# Mutations at the interface of a minibinder and a methyltransferase

The target is a methyltransferase from Flavobacteriaceae, possibly a single domain of the protein. Its site combines β-strands, a largely hydrophobic helical surface and neighbouring loops. The binder is an 85-residue minibinder with three helices and three strands.

Target sequence: MSTVCTPPFVYDLITKCFYDKANYPGYKTIIDYKAALLKNNNLIQVIDLGAGSQVMKQKERSISKMAKNAGSTNKRAKLLYRLSNYFKPENSLELGTSLGIATAALHLGNPQASITTIEGCPNISAFSKSNFEVFKLKKLRLLQVILMMKLNNLKPIVTI

Starting binder sequence: MRRKRAIVIDPDGEIFVATAEALNRGLDEFIENAPPEIRRASEEFKRGPDGNIIIYLLGEYNPGLREAARALARRIVELAREEES

Co-folded model of the target and the binder:
């Protein structure tokens, strides 16, 4: 832990955020957001840059299966909510919007702040933008950018 | 003088606390060759109001992005530790 993680800071973070037992109203919206995804059997074409491949692959995936297999759990989403509520960040950055569960959680925990979220797949990006509007989530900036990076290179390789 | 904090959540859900300075330096390294849209978004993010920052790094659909995101999180923490020496 860095020096910014002093014992009093860590104690407060653990006791007032990690183990905060309050039942925040925004939790219902997070649960409803994920529940709607789990019921959505529509298919989308997902652009995926598989490990060890230079060729973009398109796979058809149902939204419900993506939410089940790759989406944040309700427990993790509630923690993200509490982190956002506890720290009250003026800005948040998310790399990998996916279906927007974590994005929604971060927003609902501190609705007055701006969130910038980045998604490489244009079809996932379009879906999540639409879904944010359905759930009336504001102050979200979704950028559709394909980030291609190698393990030994931190610099993104961006296409179209 | 209080340092602004950056809360970094890596792809595995691990939470690290760093500084805004370390986050900005790590992001500059990460986006050095990114297109202008991403660079402008990063500059706007860095010029935000005084306060804590959260960065959530999710790379579930792209194994290469997941590894790069893990490396970014480690780099930000490393830079924050260097500020203490």

All structures and binding effects described here, however plausible, are computed rather than measured.

In the starting design, the binder's third strand pairs with the backbone of target Asn91, Leu93 and Leu95. Each mutant of the binder is made from, and compared with, the baseline, meaning the best design so far.

## The second helix and the strands

Binder Glu44, in the second helix, forms a salt bridge with target Arg141 and is mutated to Phe. Owing to this mutation, the modelled complex weakens. The ring rests against Arg141 but cannot balance its charge, so the lost salt bridge is a likely cause.

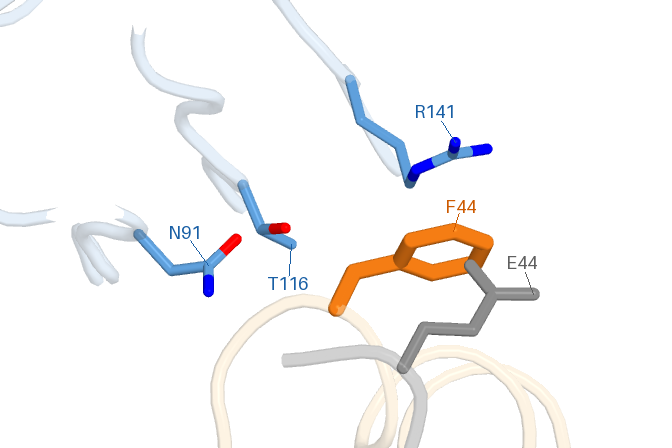
Glu44 to Phe, with the old side chain in gray, the new one in orange and target Asn91, Thr116 and Arg141 in blue. In every panel, a dashed line is a polar contact in that particular model; some don't hold up in repeat predictions, and the text doesn't count them.

Ile53 to Phe and Ile54 to Trp change the pairing strand, where Ile53 grazes target Pro89 and Asn91, and Ile54 sits against target Leu83, Ser84 and Pro89. For this pair, predicted binding is lower. Phe53 meets target Asn91, while Trp54 keeps the backbone pairing and also reaches target Phe87, Ser92 and Leu106. Contacts with target Leu49 and Ala51 disappear, suggesting that the added bulk disturbs the fit elsewhere.

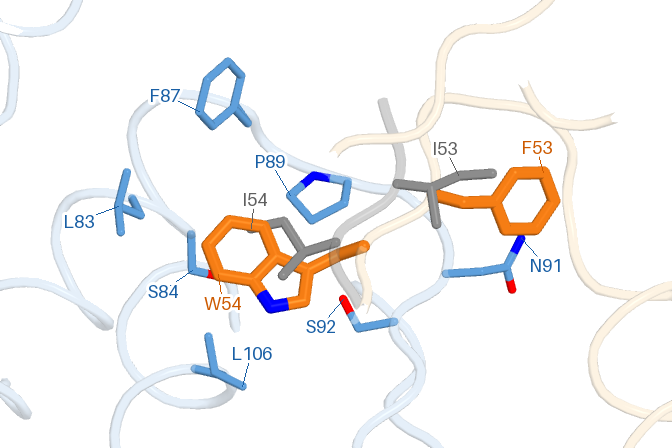
Ile54 to Trp and Ile53 to Phe, with target Leu83, Phe87, Pro89, Asn91 and Leu106.

Pro11 to Leu, in a loop, and Ala18 to Asn, in the second strand, replace residues that only brush target Arg76 and Val4, respectively. Together they push predicted binding sharply downward. The mutant cannot be placed reliably on the target, so no contacts explain the drop or single out either mutation.

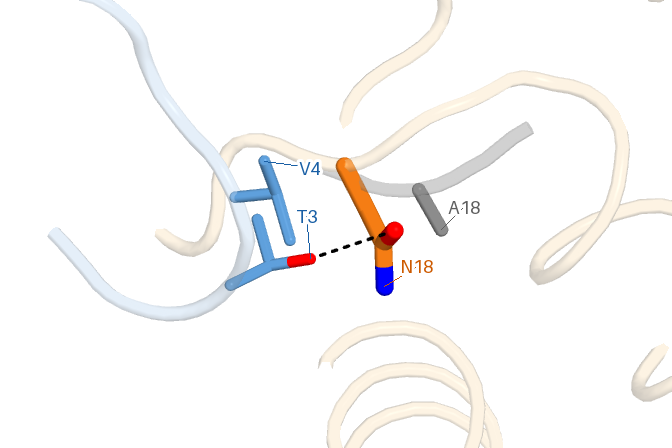
Ala18 to Asn, with target Thr3 and Val4.

## The first and third helices and the loop after the pairing strand

Tyr61 to Phe alters a loop residue lying against target Met66 and Ala70, and Ala71 to Leu alters a third-helix residue that skims target Leu154. Applied to this binder, the pair is predicted to be neutral. The binder shifts and Phe61 adds contacts with target Ser98 and Ile124, while Leu71 remains peripheral. Polar contacts lost elsewhere may offset the extra packing.

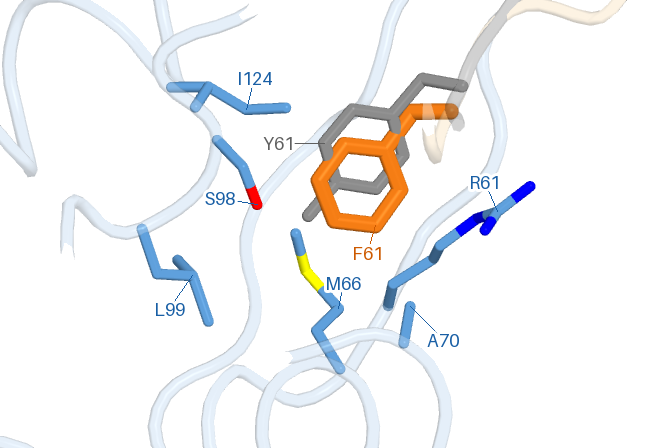
Tyr61 to Phe, with target Met66, Ala70, Ser98 and Ile124.

Binder Pro63, which begins the third helix and touches target Ala51, is mutated to Ala. In the prediction, this mutant looks neither better nor worse than the baseline. Ala63 makes no lasting contact, so the proline's packing seems dispensable.

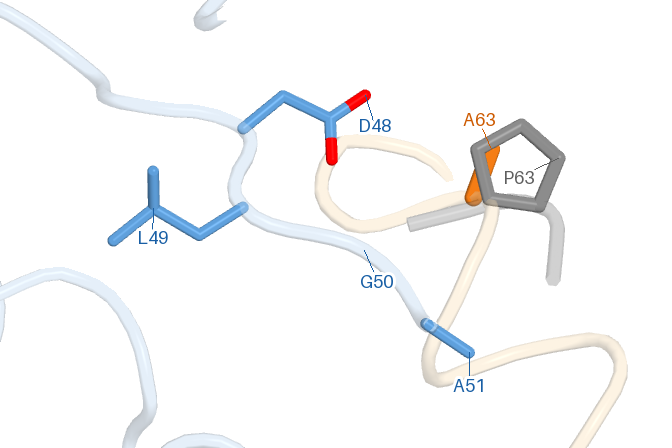
Pro63 to Ala, with target Asp48, Leu49, Gly50 and Ala51.

Phe30 to Leu shrinks a first-helix side chain that contacts target Leu95, Met149 and Leu154. With this mutation, the modelled complex holds about as well as before. The binder repositions, and Leu30 retains only Leu154 among those partners. A smaller hydrophobic residue apparently suffices.

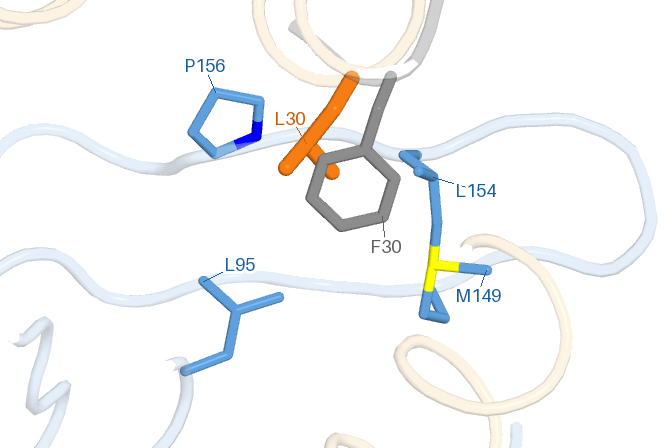
Phe30 to Leu, with target Leu95, Met149, Leu154 and Pro156.

## The pairing strand and its approach

Ile55 to Tyr and Pro63 to Lys replace residues resting on target Leu93 and Ala51, respectively. For this mutant, computed binding is lower. Tyr55 hydrogen-bonds to target Ser72, contacts Leu80, Glu94 and Ala102, and pairs with the Leu95 backbone, while Lys63 makes a backbone hydrogen bond to target Asp48. Most of Tyr55's new partners belong to binder Tyr56 in the baseline, which suggests that the strand slips out of register.

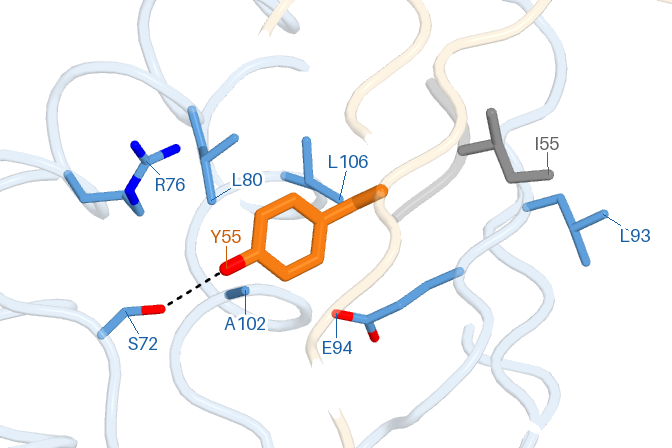
Ile55 to Tyr, with the old binder overlaid on the new pose, near target Ser72, Leu80, Leu93, Glu94 and Ala102.

Ile31 to Val changes a first-helix residue with no stable contact, and Ile54 to Pro changes one whose backbone pairs with target Asn91 and Leu93. The combination drives predicted binding downward. Pro54 loses that pairing and touches only target Pro89. Proline lacks the amide hydrogen used in strand pairing and is the likelier cause, although it is not tested alone.

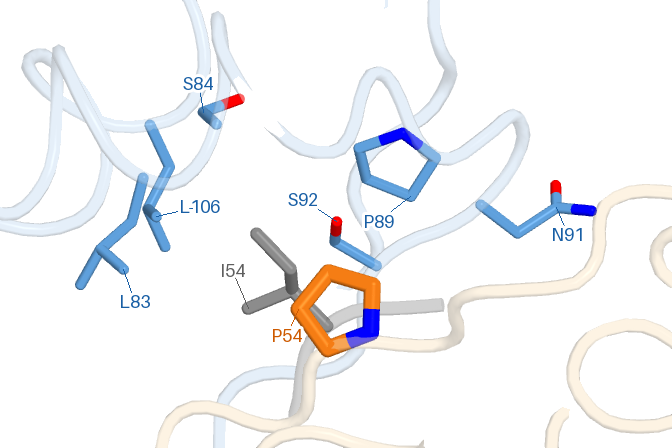
Ile54 to Pro, with target Leu83, Ser84, Pro89 and Asn91.

Gly48 to Leu, in the loop before the pairing strand, accompanies Ile53 to Met. Both original residues lightly touch target Asn91, and Ile53 also grazes target Pro89. The pair is predicted to be beneficial for binding and becomes the baseline. Both new side chains make only glancing contacts, but the binder shifts, bringing its Arg5 onto target Phe87 and its Phe45 onto target Ile118. The gain may come from this repositioning and cannot be assigned to either mutation.

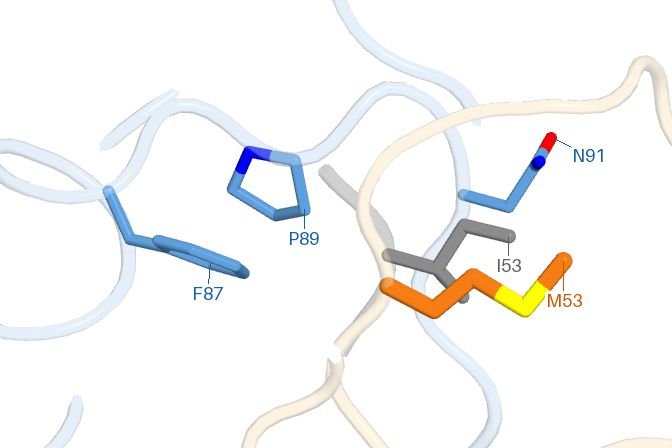
Ile53 to Met, with target Phe87, Pro89 and Asn91.

## The second strand and the face of the second helix

Ile15 to Arg and Glu37 to His alter a second-strand residue that contacts target Phe18 and a second-helix residue that contacts target Pro156. As modelled, this mutant looks like a far worse binder than the baseline. In a shifted pose, Arg15 lies among target Phe18, Leu79 and Leu83, and His37 has no regular partner. Placing a charge in that hydrophobic patch is probably costly, though His37 may contribute.

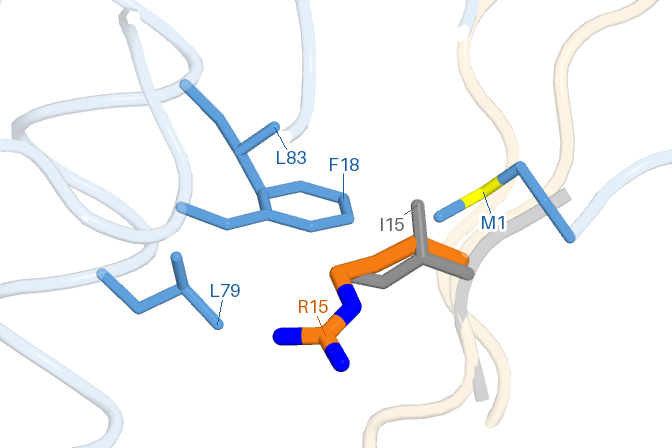
Ile15 to Arg, with target Met1, Phe18, Leu79 and Leu83.

Binder Ser42, a second-helix residue without a persistent target contact, is mutated to Ile. Owing to this mutation, the predicted complex strengthens, and Ile42 joins Leu48 and Met53 in the baseline. Ile42 only brushes target Ile118, but the binder moves so that its Ala41 meets Ile118 and its Glu37 meets target Val145. The helix may sit better on this hydrophobic surface.

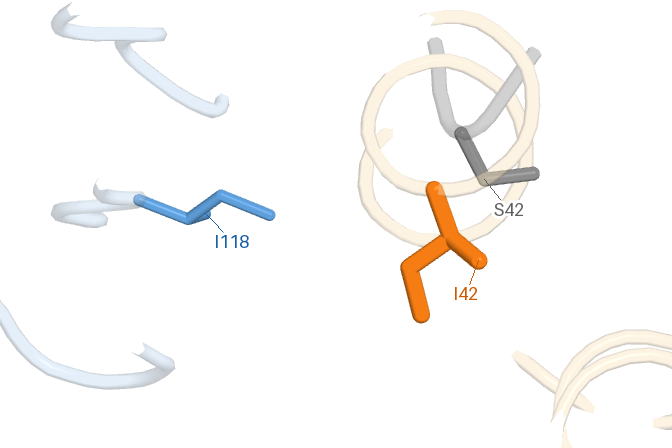
Ser42 to Ile, with target Ile118.

Ala41 to Lys lengthens the neighbouring side chain, now tucked against target Ile118 and Leu143. For this mutation, predicted binding is far lower. Lys41 keeps Leu143 but loses Ile118, and the binder shifts, separating its Glu37 from target Val145. A long, charged residue probably cannot fit where the helix approaches the target so closely.

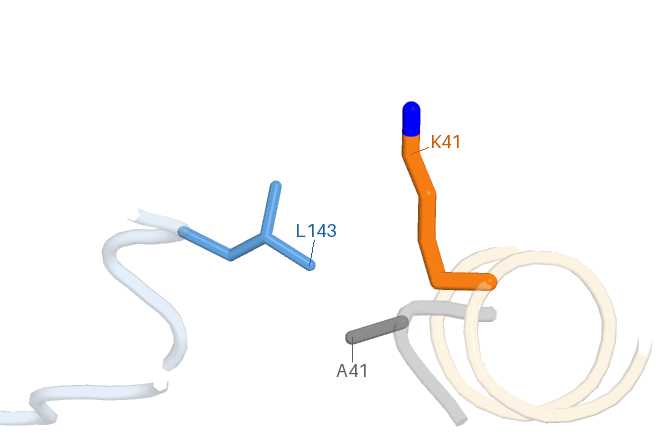
Ala41 to Lys, with the old binder overlaid on the new pose, near target Leu143.

Ala41 to Val changes the same position, together with Glu44 to Tyr, whose original side chain now rests on target Leu143. The pair pushes computed binding downward. Val41 retains only target Ile118, and Tyr44 scarcely reaches target Thr116. Larger residues may displace this helix face, consistent with Lys41 and Phe44, but the two effects are not separated.

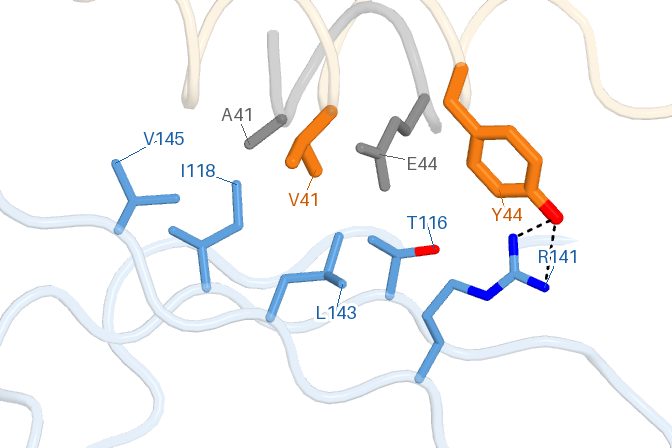
Ala41 to Val and Glu44 to Tyr, with target Thr116, Ile118, Arg141 and Leu143.

## Along the strand edge and its flanking loops

Ile54 to Arg replaces a residue now surrounded by target Leu83, Phe87, Pro89 and Leu106. It comes with Glu60 to Phe, at a loop position that contacts target Ala70 and hydrogen-bonds to target Ser98. Applied together, they are predicted to be detrimental to binding. Arg54 loses both the packing and the backbone pairing, while Phe60 moves onto target Leu95. The hydrophobic pocket likely disfavors a charge, although the lost Ser98 bond may also matter.

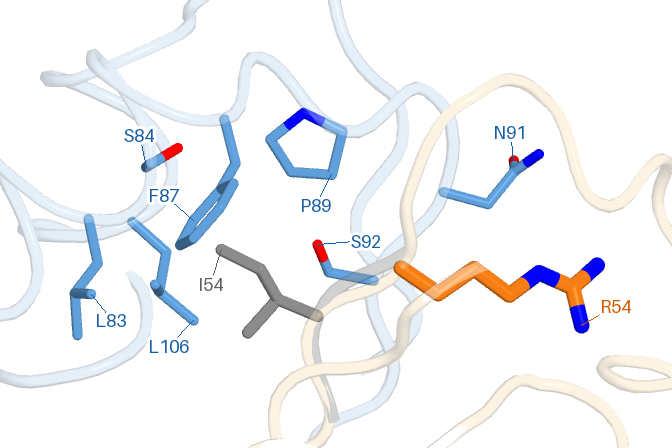
Ile54 to Arg, with target Leu83, Phe87, Pro89, Asn91 and Leu106.

Asn52 to Asp alters a loop residue that leans on target Phe87 and makes backbone hydrogen bonds with target Glu90 and Asn91. In the prediction, the mutant looks like a worse binder than the baseline. Asp52 keeps only its backbone pairing with Glu90, perhaps because the two acidic side chains repel each other.

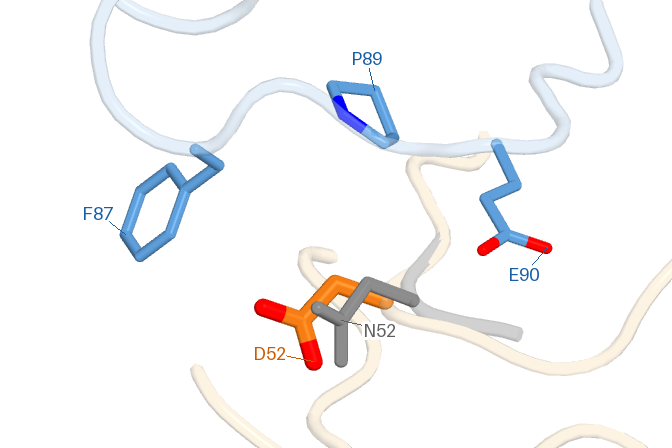
Asn52 to Asp, with target Phe87, Pro89 and Glu90.

Binder Tyr61, which has no consistent target contact in this baseline, is mutated to Asp. The modelled complex stays about as strong as before. Asp61 also finds no partner, suggesting that this loop side chain contributes little.

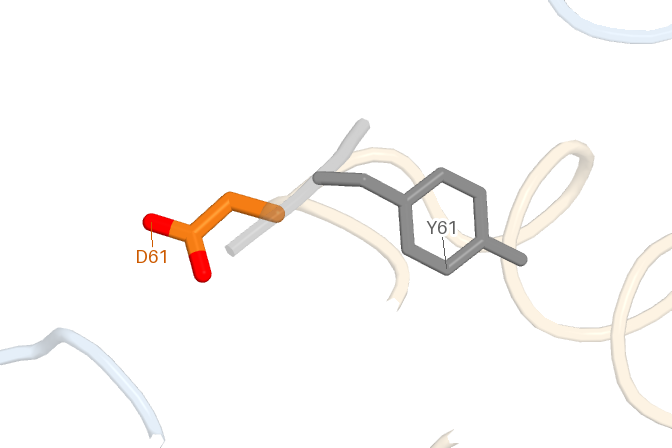
Tyr61 to Asp, with the old binder overlaid on the new pose and no target residue near enough to draw.

Ile7 to Met changes a first-strand contact with target Leu13 and Phe87, while Leu58 to Glu changes a loop residue that touches target Leu95 and pairs with its backbone. For this combination, expected binding is lower. The binder shifts, Met7 trades Leu13 for target Leu83, and Glu58 disengages. A charge beside Leu95 may be unfavorable, but either mutation could be responsible.

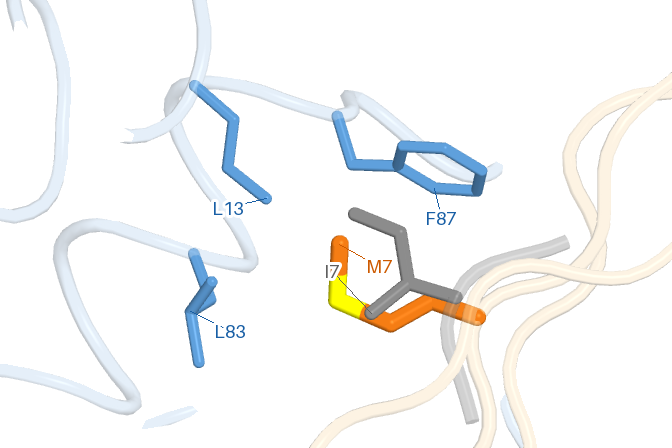
Ile7 to Met, with target Leu13, Leu83 and Phe87.

Tyr56 to Asn shortens a strand residue that lies against target Glu94 and Ala102 and pairs with target Leu93 and Leu95. This mutation pushes predicted binding upward and is carried forward. Asn56 preserves the pairing, hydrogen-bonds to Glu94 and contacts target Leu106. Nearby, binder Glu60 gains a salt bridge with target Arg61, although binder Leu58 loses its backbone bond to Leu95. A compact amide probably suits the charged Glu94 better than an aromatic ring does.

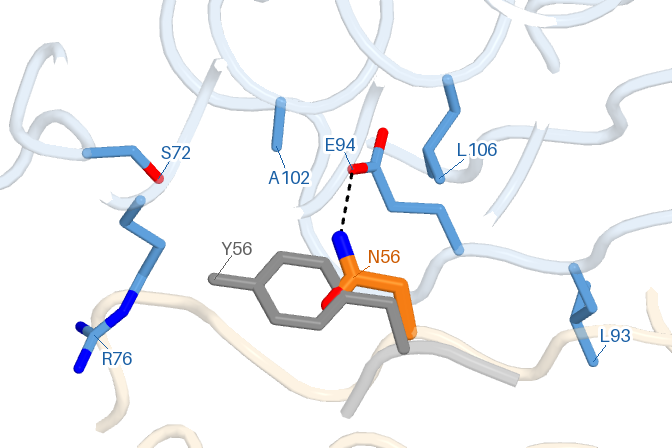
Tyr56 to Asn, with target Leu93, Glu94, Ala102 and Leu106.

## The whole interface

The best design carries Ser42 to Ile, Gly48 to Leu, Ile53 to Met and Tyr56 to Asn. It is predicted to bind far better than the starting design, and its interface is modelled with confidence.

Final binder sequence: MRRKRAIVIDPDGEIFVATAEALNRGLDEFIENAPPEIRRAIEEFKRLPDGNMIINLLGEYNPGLREAARALARRIVELAREEES

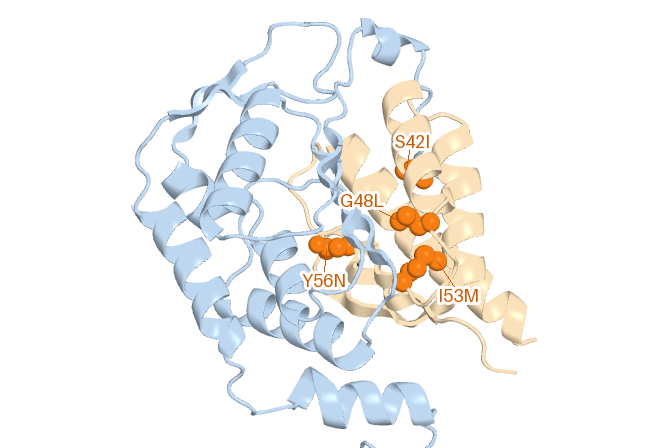
The final complex, with the target in pale blue, the binder in pale orange and side chains that differ from the start as orange spheres.

The predictions favor a binder strand paired in register with target Asn91, Leu93 and Leu95. Along this stretch, they favor neutral Asn52, a medium-sized hydrophobic Ile54 facing target Phe87 and Pro89, and a small polar Asn56 beside target Glu94. Binder Ile7 and Ile15 supply hydrophobic cover for the target's helices. On the second helix, the preferred set is small Ala41 against target Ile118, hydrophobic Ile42 beside it, and acidic Glu44 near target Arg141. Binder Leu48 and Met53 are supported only as a pair.

Binder positions 30, 61 and 63 tolerate Leu, Asp and Ala, respectively. The predictions disfavor Lys41, Phe44 and Asp52 individually. With less certainty, because the evidence comes from double mutants, they also argue against charges at binder positions 15, 54 and 58, and against proline or bulky aromatics in the strand at positions 53 to 55.